A threonine on one strand of the target offers a binder two kinds of contact: a side chain to pack against and a backbone to hydrogen-bond with. The target is an F5/8 type C domain-containing protein, possibly just one domain of it, and the binder is a nanobody. Every structure and binding outcome here is computed, not measured.

Target sequence: MKKIGEYTCRGRVKRNTTQRITLFDGRFDTGYKVTSFYVLPEDPTVAAEDVTGVLATEPGAATLDWNLGDQRQIAWAGNKSDSSSSTQMTVIDPDNFIVEDLFFYGDNPFGSTSRVNYMITMEKYETTDWRGALAMVRNSAQSSSSTT

Starting nanobody: EVQLQASGGGFVQPGGSLRLSCAASGYIFRRYTMGWFRQAPGKEREFVSAISSNSYGYTYYADSVKGRFTISRDNSKNTVYLQMNSLRAEDTATYYCAPLILYNDDEWKPGVDYWGQGTQVTVSS

This is the structural model for those sequences.
């Protein structure tokens, strides 16, 4: 595969919602690899924030049920913050490759704040070998006409 | 295959109460917000209520049912309940349960492409 670009997706969303991150460019010979994934609280000075996020390749897999055995989930992040410190945890499947769209699900379970920040960095690739063709066959089942 | 079974419908007078149940597979139940849609004859299916799968159990209600309906879940039985009080003629519909996804634009979508048979609720004097 040949790297053809680098991209950042970031935003602030309501907790307990799924955010579609539109990546599909109409080509089945291109895709993305997630290289970093972070979640942050809405207000870093508010005590006892406990923000979580997951990235998935299908909207039904973007849930609070973190399962590294579910191949549709590709990254998991948490941020525990208070007024003086924060701790970030991130796990990313190093073999991730996204041909179509990506879905972010975030939560902040303390109930006092309603928003979660996320930031995702990615590398875009063009397939020039058989490995890319195999990934495209695996991911080609997702279409806009069969969702929602 | 997704298994969703709604039950508990019936005939009731205005002002009466019913309790609906929805049993789902453990896999679906643990992963998804579970909820209810309803459809009256000649109308589009509309959102009624939902409850999240997280430990806080966030609840959501359509404005037309707030204060009258209460949603709850029993994780040991993989079952969601809808307690419907102060029923009105306009609550007459087929009620469907489903795993739901709430998108960030406040749109509710089914998490699977299957609705099941639903359960009929009829409110008439």
């Amino acid at each position: 595969m040949k790297k053809i670009g680098e991209y950042t997706c970031r935003g602030r969303v309501k907790r307990n919602t799924t955010q579609r991150i539109t990546l599909f460019d109409g080509r089945f010979d291109t895709g993305y690899k997630v290289t970093s994934f972070y979640v942050l609280p809405e207000d870093p000075t508010v005590a006892a924030e406990d923000v979580t996020g997951v990235l998935a390749t299908e909207p039904g897999a973007a849930t609070l049920d973190w399962n590294l055995g579910d191949q549709r989930q590709i990254a998991w992040a948490g941020n525990k913050s208070d007024s003086s410190s924060s701790t970030q945890m991130t796990v990313i499947d190093p073999d991730n490759f996204i041909v179509e769209d990506l879905f972010f699900y975030g939560d902040n379970p303390f109930g006092s704040t309603s928003r979660v920040n996320y930031m995702i960095t990615m590398e875009k690739y063009e397939t020039t070998d058989w490995r890319g063709a195999l990934a495209m066959v695996r991911n080609s089942a997702q279409s806009s006409s069969s969702t929602t | 295959e997704v298994q969703l079974q709604a039950s508990g419908g019936g005939f009731v007078q205005p002002g009466g109460s019913l309790r609906l149940s929805c049993a789902a597979s453990g896999y679906i139940f643990r992963r998804y917000t579970m909820g209810w849609f309803r459809q009256a004859p000649g109308k589009e299916r509309e959102f009624v209520s939902a409850i999240s799968s997280n430990s806080y159990g966030y609840t959501y209600y359509a404005d037309s049912v707030k204060g009258r309906f209460t949603i709850s879940r029993d994780n040991s039985k993989n079952t969601v309940y809808l307690q419907m009080n102060s029923l009105r003629a306009e609550d007459t519909a087929t009620y469907y349960c489903a795993p739901l996804i709430l998108y960030n634009d406040d749109e509710w979508k089914p998490g699977v492409d299957y609705w099941g048979q639903g359960t009929q609720v009829t409110v008439s004097s």

Numbering runs sequentially along each chain, not by an antibody scheme. That threonine is the target's Thr18, and the binder's CDR3 loop lies along it. CDR1 reaches toward target Gly60 and Asp65, and CDR2 toward target Asp107 and Pro109. Swaps are always in the binder, and each design is compared with the best so far, called the working design.

The first design swaps tyrosine 32 to phenylalanine in CDR1, and tyrosine 103 to leucine and lysine 109 to isoleucine in CDR3. Tyr32 packs on target Gly60 and hydrogen-bonds to its backbone, Tyr103 rests on target Thr18, and Lys109 has no steady partner. The predicted change in binding is an increase, so all three swaps are kept. Phe32 retains only the packing, but Leu103 now reaches the target's Arg20 and Phe103 as well as Thr18, and Ile109 meets target Pro59. The added nonpolar contact probably outweighs the lost bond.

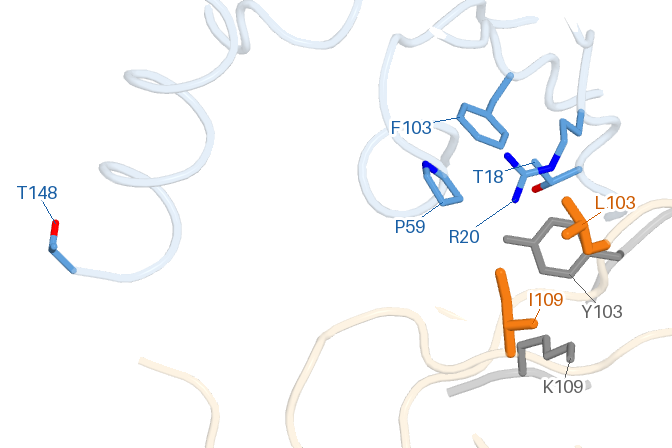
Tyrosine 103 to leucine and lysine 109 to isoleucine near target Thr18, Arg20, Pro59 and Phe103, with old side chains gray, new ones orange and target residues blue. Only one of the repeated predictions is pictured each time, with dashes for its possible hydrogen bonds; the discussion ignores those that don't recur across predictions.

Next come tyrosine 58 to leucine, isoleucine 101 to leucine and aspartate 106 to tyrosine. Tyr58, in CDR2, lies against target Arg15 and Asn16 and hydrogen-bonds to Asp107 and the Asn108 backbone. Ile101, in CDR3, packs on target Thr18 and Pro59, while Asp106 now has no lasting contact. With these swaps the binder is expected to bind far worse, and no reliable pose emerges. Leucine branches farther from the backbone than isoleucine and may fit position 101 poorly, though any of the swaps could contribute.

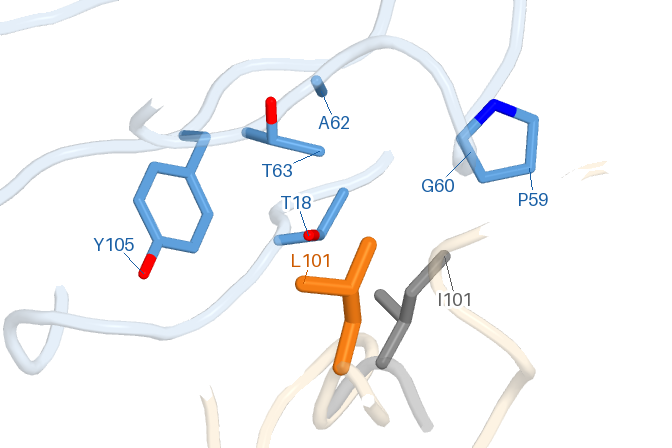
Isoleucine 101 to leucine near target Thr18, Pro59 and Tyr105.

Another design pairs tyrosine 56 to histidine with isoleucine 101 to proline. Tyr56, in CDR2, rests on the target's Pro109 and Phe110, and Ile101 on its Thr18 and Pro59. Predicted affinity comes out far behind the working design, with no trustworthy placement. Histidine offers a smaller, more polar ring, and proline may bend CDR3 just where it approaches the target strand.

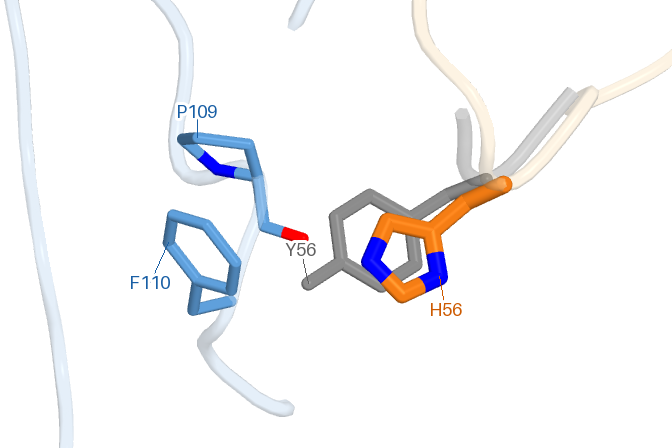
Tyrosine 56 to histidine, laid onto the earlier pose, beside target Pro109 and Phe110.

Now take tyrosine 27 to proline, phenylalanine 32 to valine and glycine 111 to aspartate. Tyr27 has no steady contact at this stage, Phe32 packs on target Gly60, and Gly111 grazes the same residue. The computed change in binding is a large decrease, and the pose is uncertain. So little direct contact is at stake that the cause may lie in loop shape, which adding a proline, removing a ring or replacing a glycine can each disturb.

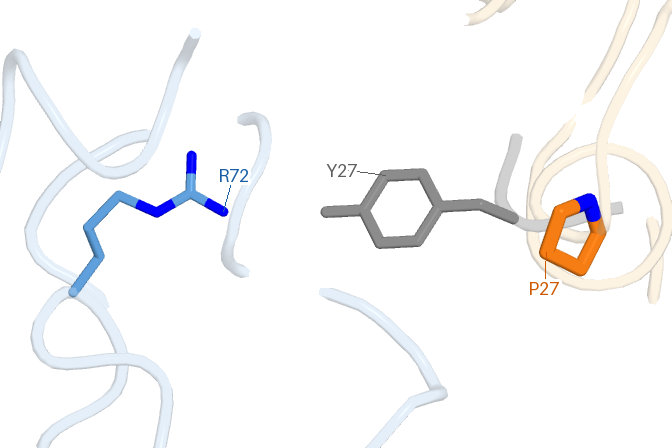
Tyrosine 27 to proline, shown with target Arg72.

Within CDR3, isoleucine 101 to proline is combined with leucine 102 to phenylalanine. Ile101 packs on target Thr18 and Pro59, and Leu102 makes a backbone-to-backbone hydrogen bond with Thr18. This binder is predicted to bind much more weakly and cannot be placed with confidence. Proline restricts the backbone, so it plausibly pulls the neighboring bond out of line.

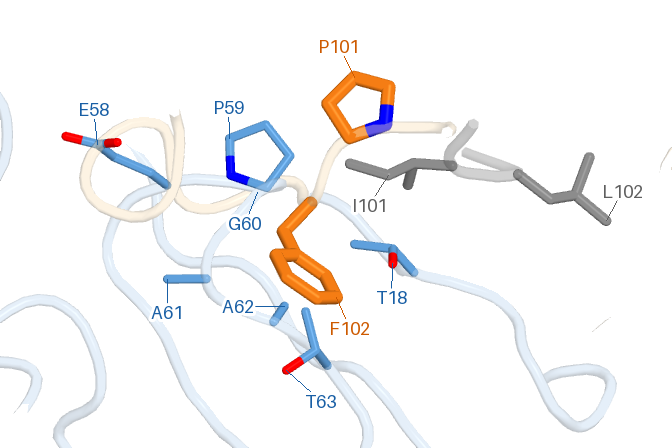
Leucine 102 to phenylalanine and isoleucine 101 to proline, laid onto the earlier pose, near target Thr18 and Pro59.

The following design swaps tyrosine 56 to phenylalanine, isoleucine 101 to valine, leucine 103 to glycine and asparagine 104 to serine. Tyr56 covers target Pro109 and Phe110, Ile101 and Leu103 both pack on target Thr18, and Asn104 hydrogen-bonds to the backbone at target Thr18 and Arg20. Against the working design, modelled affinity falls far behind, without a dependable pose. Every swap trims a contacting side chain, and the losses probably add up.

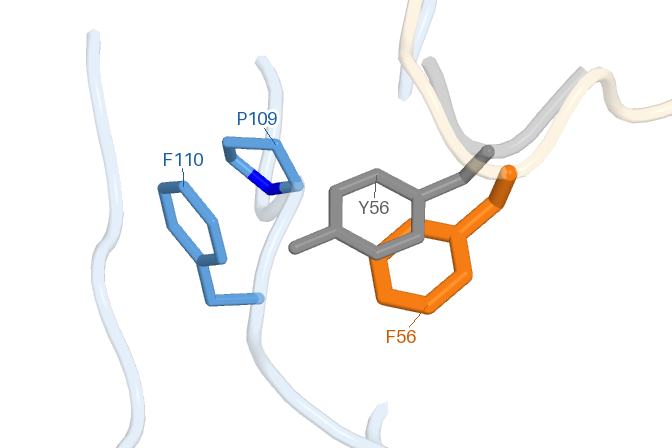
Tyrosine 56 to phenylalanine, laid onto the earlier pose, beside target Pro109 and Phe110.

Consider phenylalanine 32 to tyrosine, serine 53 to proline, tyrosine 58 to glutamine and leucine 102 to asparagine. Phe32 sits on target Gly60, Ser53 brushes target Leu64, Tyr58 spans target Arg15, Asn16, Asp107 and Asn108, and Leu102 pairs with the Thr18 backbone. Predicted binding increases, and this becomes the working design. Tyr32 packs on target Thr63 and Asp65, Pro53 makes only glancing contact, and Asn102 preserves the backbone bond. Gln58 has no steady partner, but the binder's Tyr56 leaves target Phe110 and picks up Arg15 and the hydrogen bond to Asp107. One tyrosine seems to take over from the other.

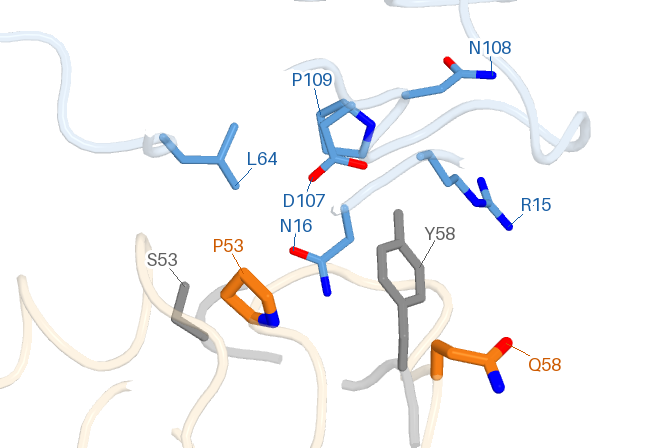
Tyrosine 58 to glutamine and serine 53 to proline near target Arg15, Asn16, Leu64 and Asp107.

From there come tyrosine 56 to lysine, isoleucine 101 to methionine and asparagine 104 to tryptophan. Tyr56 holds target Arg15, Asp107 and Pro109, Ile101 touches target Thr18, Pro59 and Gly60, and Asn104 hydrogen-bonds along target Thr18, Gln19 and Arg20. The binder is expected to bind far worse, and no convincing complex forms. Lysine brings positive charge near Arg15, while methionine and tryptophan may not fit where compact side chains sat.

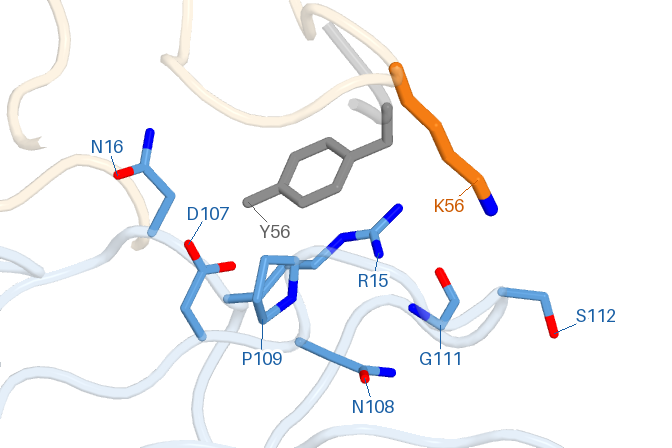
Tyrosine 56 to lysine, laid onto the earlier pose, near target Arg15, Asp107 and Pro109.

The next swaps are arginine 31 to tyrosine, proline 53 to leucine and leucine 103 to isoleucine. Arg31, in CDR1, forms a salt bridge with target Asp65, Pro53 skims target Asn16 and Leu64, and Leu103 packs on the target's Thr18 and Phe103. Predicted affinity comes out far behind the working design. Tyr31 packs on Leu64 and Asp65 without the salt bridge, Leu53 finds no stable contact, and Ile103 keeps only Thr18. The binder's framework Tyr60 also loses its hydrogen bond to target Asn16. Isoleucine's poorer reach toward Phe103 may be part of the cost.

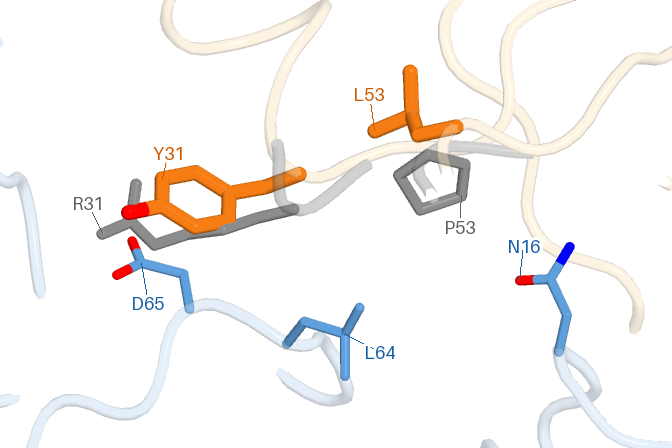
Arginine 31 to tyrosine and proline 53 to leucine near target Asn16, Leu64 and Asp65.

Another design has arginine 31 to threonine, isoleucine 101 to asparagine and asparagine 104 to glutamine. The old residues contact target Asp65, the Thr18 and Pro59 patch, and the strand from Thr18 to Arg20, respectively. The modelled change in binding is a steep decrease, with no reliable pose. Asparagine puts a polar amide on a packing surface, and glutamine's extra carbon may misplace the hydrogen bonds at 104.

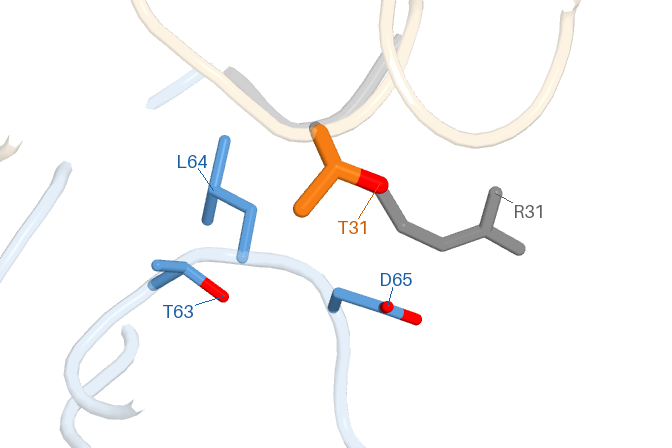
Arginine 31 to threonine, laid onto the earlier pose, near target Thr63, Leu64 and Asp65.

Arginine 31 to tyrosine now joins proline 53 to serine, asparagine 102 to leucine and leucine 103 to tyrosine. Arg31 pairs with target Asp65, Pro53 lightly meets target Asn16 and Leu64, Asn102 bonds to the Thr18 backbone, and Leu103 covers the target's Thr18 and Phe103. This binder is predicted to bind much worse, and its placement is unresolved. Three swaps restore starting residues, so they may undo earlier gains.

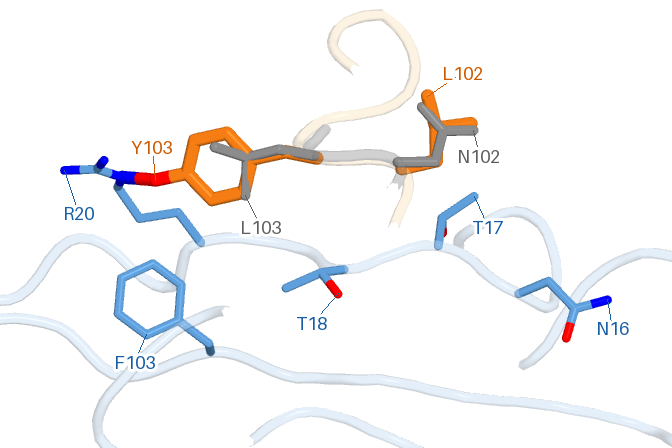
Leucine 103 to tyrosine and asparagine 102 to leucine near target Thr18, Arg20 and Phe103.

Take next arginine 30 to lysine, tyrosine 32 to histidine and asparagine 54 to serine. Arg30 grazes target Leu64, Tyr32 lies on target Thr63 and Asp65, and Asn54 hydrogen-bonds to target Asp107 and packs on Pro109. Predicted affinity comes out ahead of the working design, and all three carry forward. Lys30 has no steady contact, while His32 and Ser54 keep their predecessors' partners. The binder's Ser55 gains a backbone-to-backbone hydrogen bond with Pro109, perhaps because a smaller neighbor lets CDR2 settle closer.

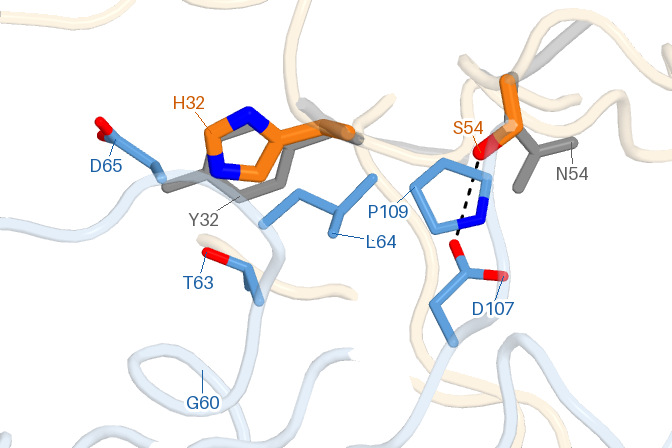
Asparagine 54 to serine and tyrosine 32 to histidine near target Thr63, Asp65, Asp107 and Pro109.

Then come arginine 31 to methionine, serine 55 to methionine and glycine 111 to histidine. Arg31 now simply packs on target Leu64 and Asp65, Ser55 bonds to the target's Pro109 backbone and touches Phe110, and Gly111 skims target Gly60. Computed binding decreases sharply. Met31 keeps its packing and His111 gains a hydrogen bond to Gly60, but Met55 loses the bonds to Pro109. The binder's Ser54 also lets go of target Asp107, and Tyr56 of target Arg15, suggesting that CDR2 is displaced.

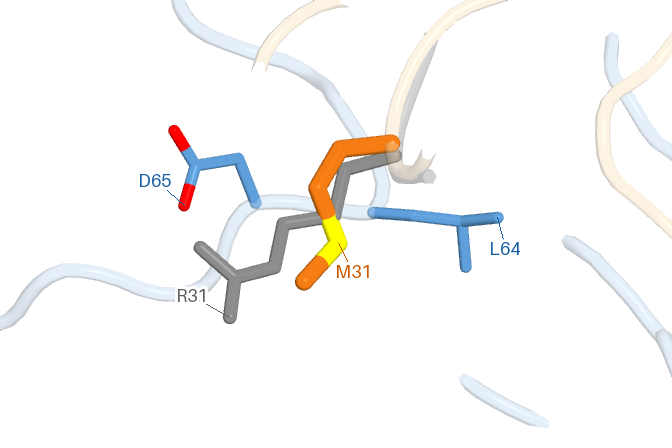
Arginine 31 to methionine beside target Leu64 and Asp65.

Within CDR2, serine 52 to arginine is paired with serine 55 to arginine. Ser52 only brushes target Asn16, while Ser55 engages target Pro109 and Phe110. The binder is expected to bind far more weakly. Arg52 makes only faint contacts, Arg55 stays on Pro109 but loses the backbone-to-backbone bond, and the binder's Ser54 detaches from target Asp107 and Pro109. Two long cations probably crowd this loop, close to the target's own Lys14 and Arg15.

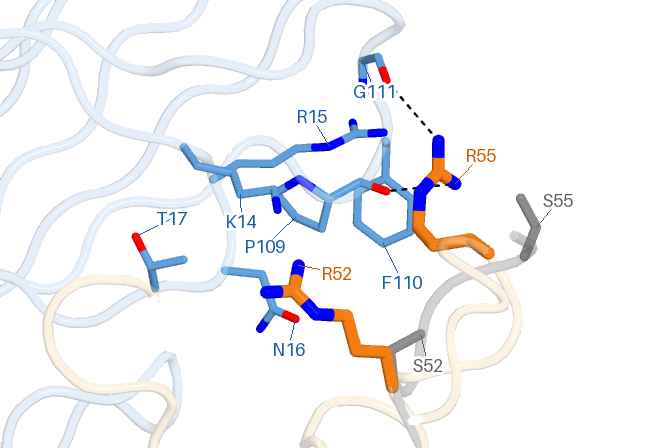
Serine 55 to arginine and serine 52 to arginine, with the old binder laid onto the new pose, near target Arg15, Asn16 and Pro109.

Another pair is arginine 31 to phenylalanine and serine 54 to glycine. Arg31 rests on target Leu64 and Asp65, and Ser54 contacts target Asp107 and Pro109. Predicted affinity comes out ahead, making this the working design. Phe31 packs on the same two residues and the binder's Pro53 settles onto Leu64, although Gly54 gives up the Asp107 hydrogen bond and Asn104 its bond to target Gln19. Better nonpolar cover of Leu64 may explain the gain. The similar Tyr31 appeared in designs that fared badly, so accompanying swaps or its hydroxyl probably matter.

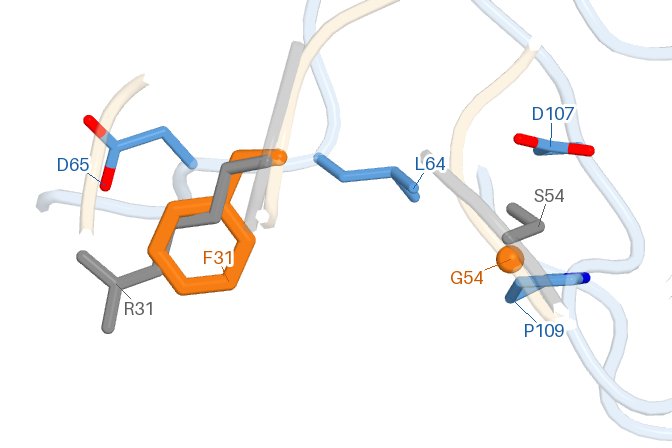
Arginine 31 to phenylalanine and serine 54 to glycine near target Leu64, Asp65, Asp107 and Pro109.

Now consider phenylalanine 31 to histidine, serine 55 to asparagine and tyrosine 56 to glutamate. Phe31 covers target Leu64 and Asp65, Ser55 holds target Pro109 and Phe110, and Tyr56 packs on target Arg15, Asp107 and Pro109, hydrogen-bonding to Asp107. The predicted change in binding is a large decrease, with no credible pose. Glutamate removes the ring and brings negative charge toward Asp107, a plausible cause among several.

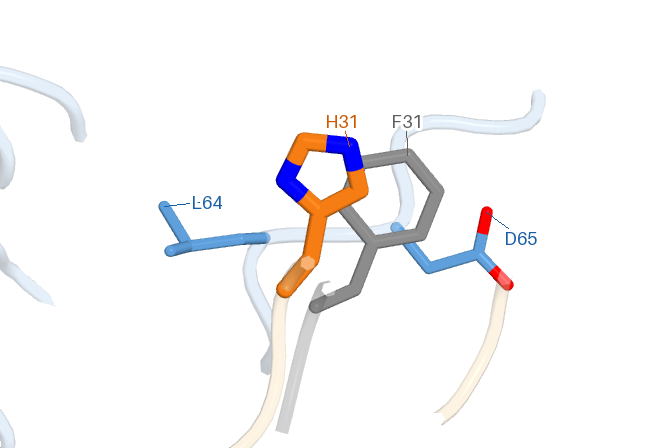
Phenylalanine 31 to histidine, laid onto the earlier pose, beside target Leu64 and Asp65.

A further design swaps tyrosine 56 to leucine and asparagine 104 to isoleucine. Tyr56 hydrogen-bonds to target Asp107 and packs on Arg15 and Pro109, and Asn104 bonds to the backbone at target Thr18 and Arg20. This binder is predicted to bind far worse, and no firm pose is found. Neither new side chain can hydrogen-bond, which likely weakens both loops' hold.

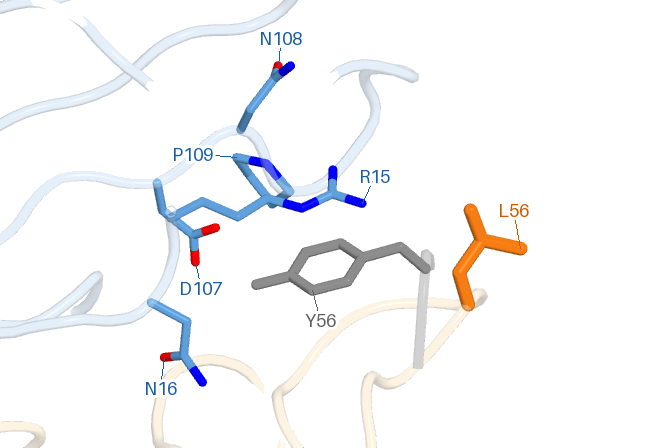
Tyrosine 56 to leucine, laid onto the earlier pose, near target Arg15, Asp107 and Pro109.

The best design overall is the one that introduced Phe31 and Gly54. It also carries Lys30, His32, Pro53, Gln58, Asn102, Leu103 and Ile109. Its modelled interface is confident, and it is predicted to bind far better than the start.

Final nanobody: EVQLQASGGGFVQPGGSLRLSCAASGYIFKFHTMGWFRQAPGKEREFVSAISPGSYGQTYYADSVKGRFTISRDNSKNTVYLQMNSLRAEDTATYYCAPLINLNDDEWIPGVDYWGQGTQVTVSS

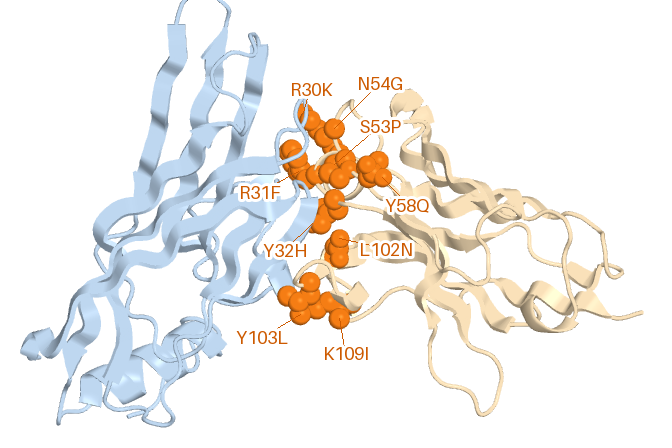
The whole final complex, with the target pale blue, the binder pale orange and side chains that differ from the start as orange spheres.

Because swaps always came in groups, the lessons for single positions are inferences. Above all, the predictions favor a CDR3 that pairs with the target's Thr18 backbone through binder positions 102 and 104. Around that pairing they favor aliphatic side chains: Ile101 on target Thr18 and Pro59, Leu103 on target Thr18 and Phe103, and Ile109 on target Pro59. The binder's Asn104 adds a hydrogen bond to the Arg20 backbone, and its Asp105 a salt bridge to target Lys14.

In CDR2, the predictions favor small residues at 54 and 55 beside target Pro109, and a tyrosine at 56 whose ring packs there while it hydrogen-bonds to target Asp107. The binder's Phe31 and Pro53 give target Leu64 nonpolar cover, with no salt bridge to Asp65 needed, and a ring at 32 rests on target Thr63. Binder Thr33 and Tyr60 supply hydrogen bonds to target Asn16.

The predictions argue against long side chains at 55, arginines crowded into CDR2, and replacing the binder's Tyr56, Ile101 or Asn104. Every design that changes one of those three, even conservatively, loses a reliable pose.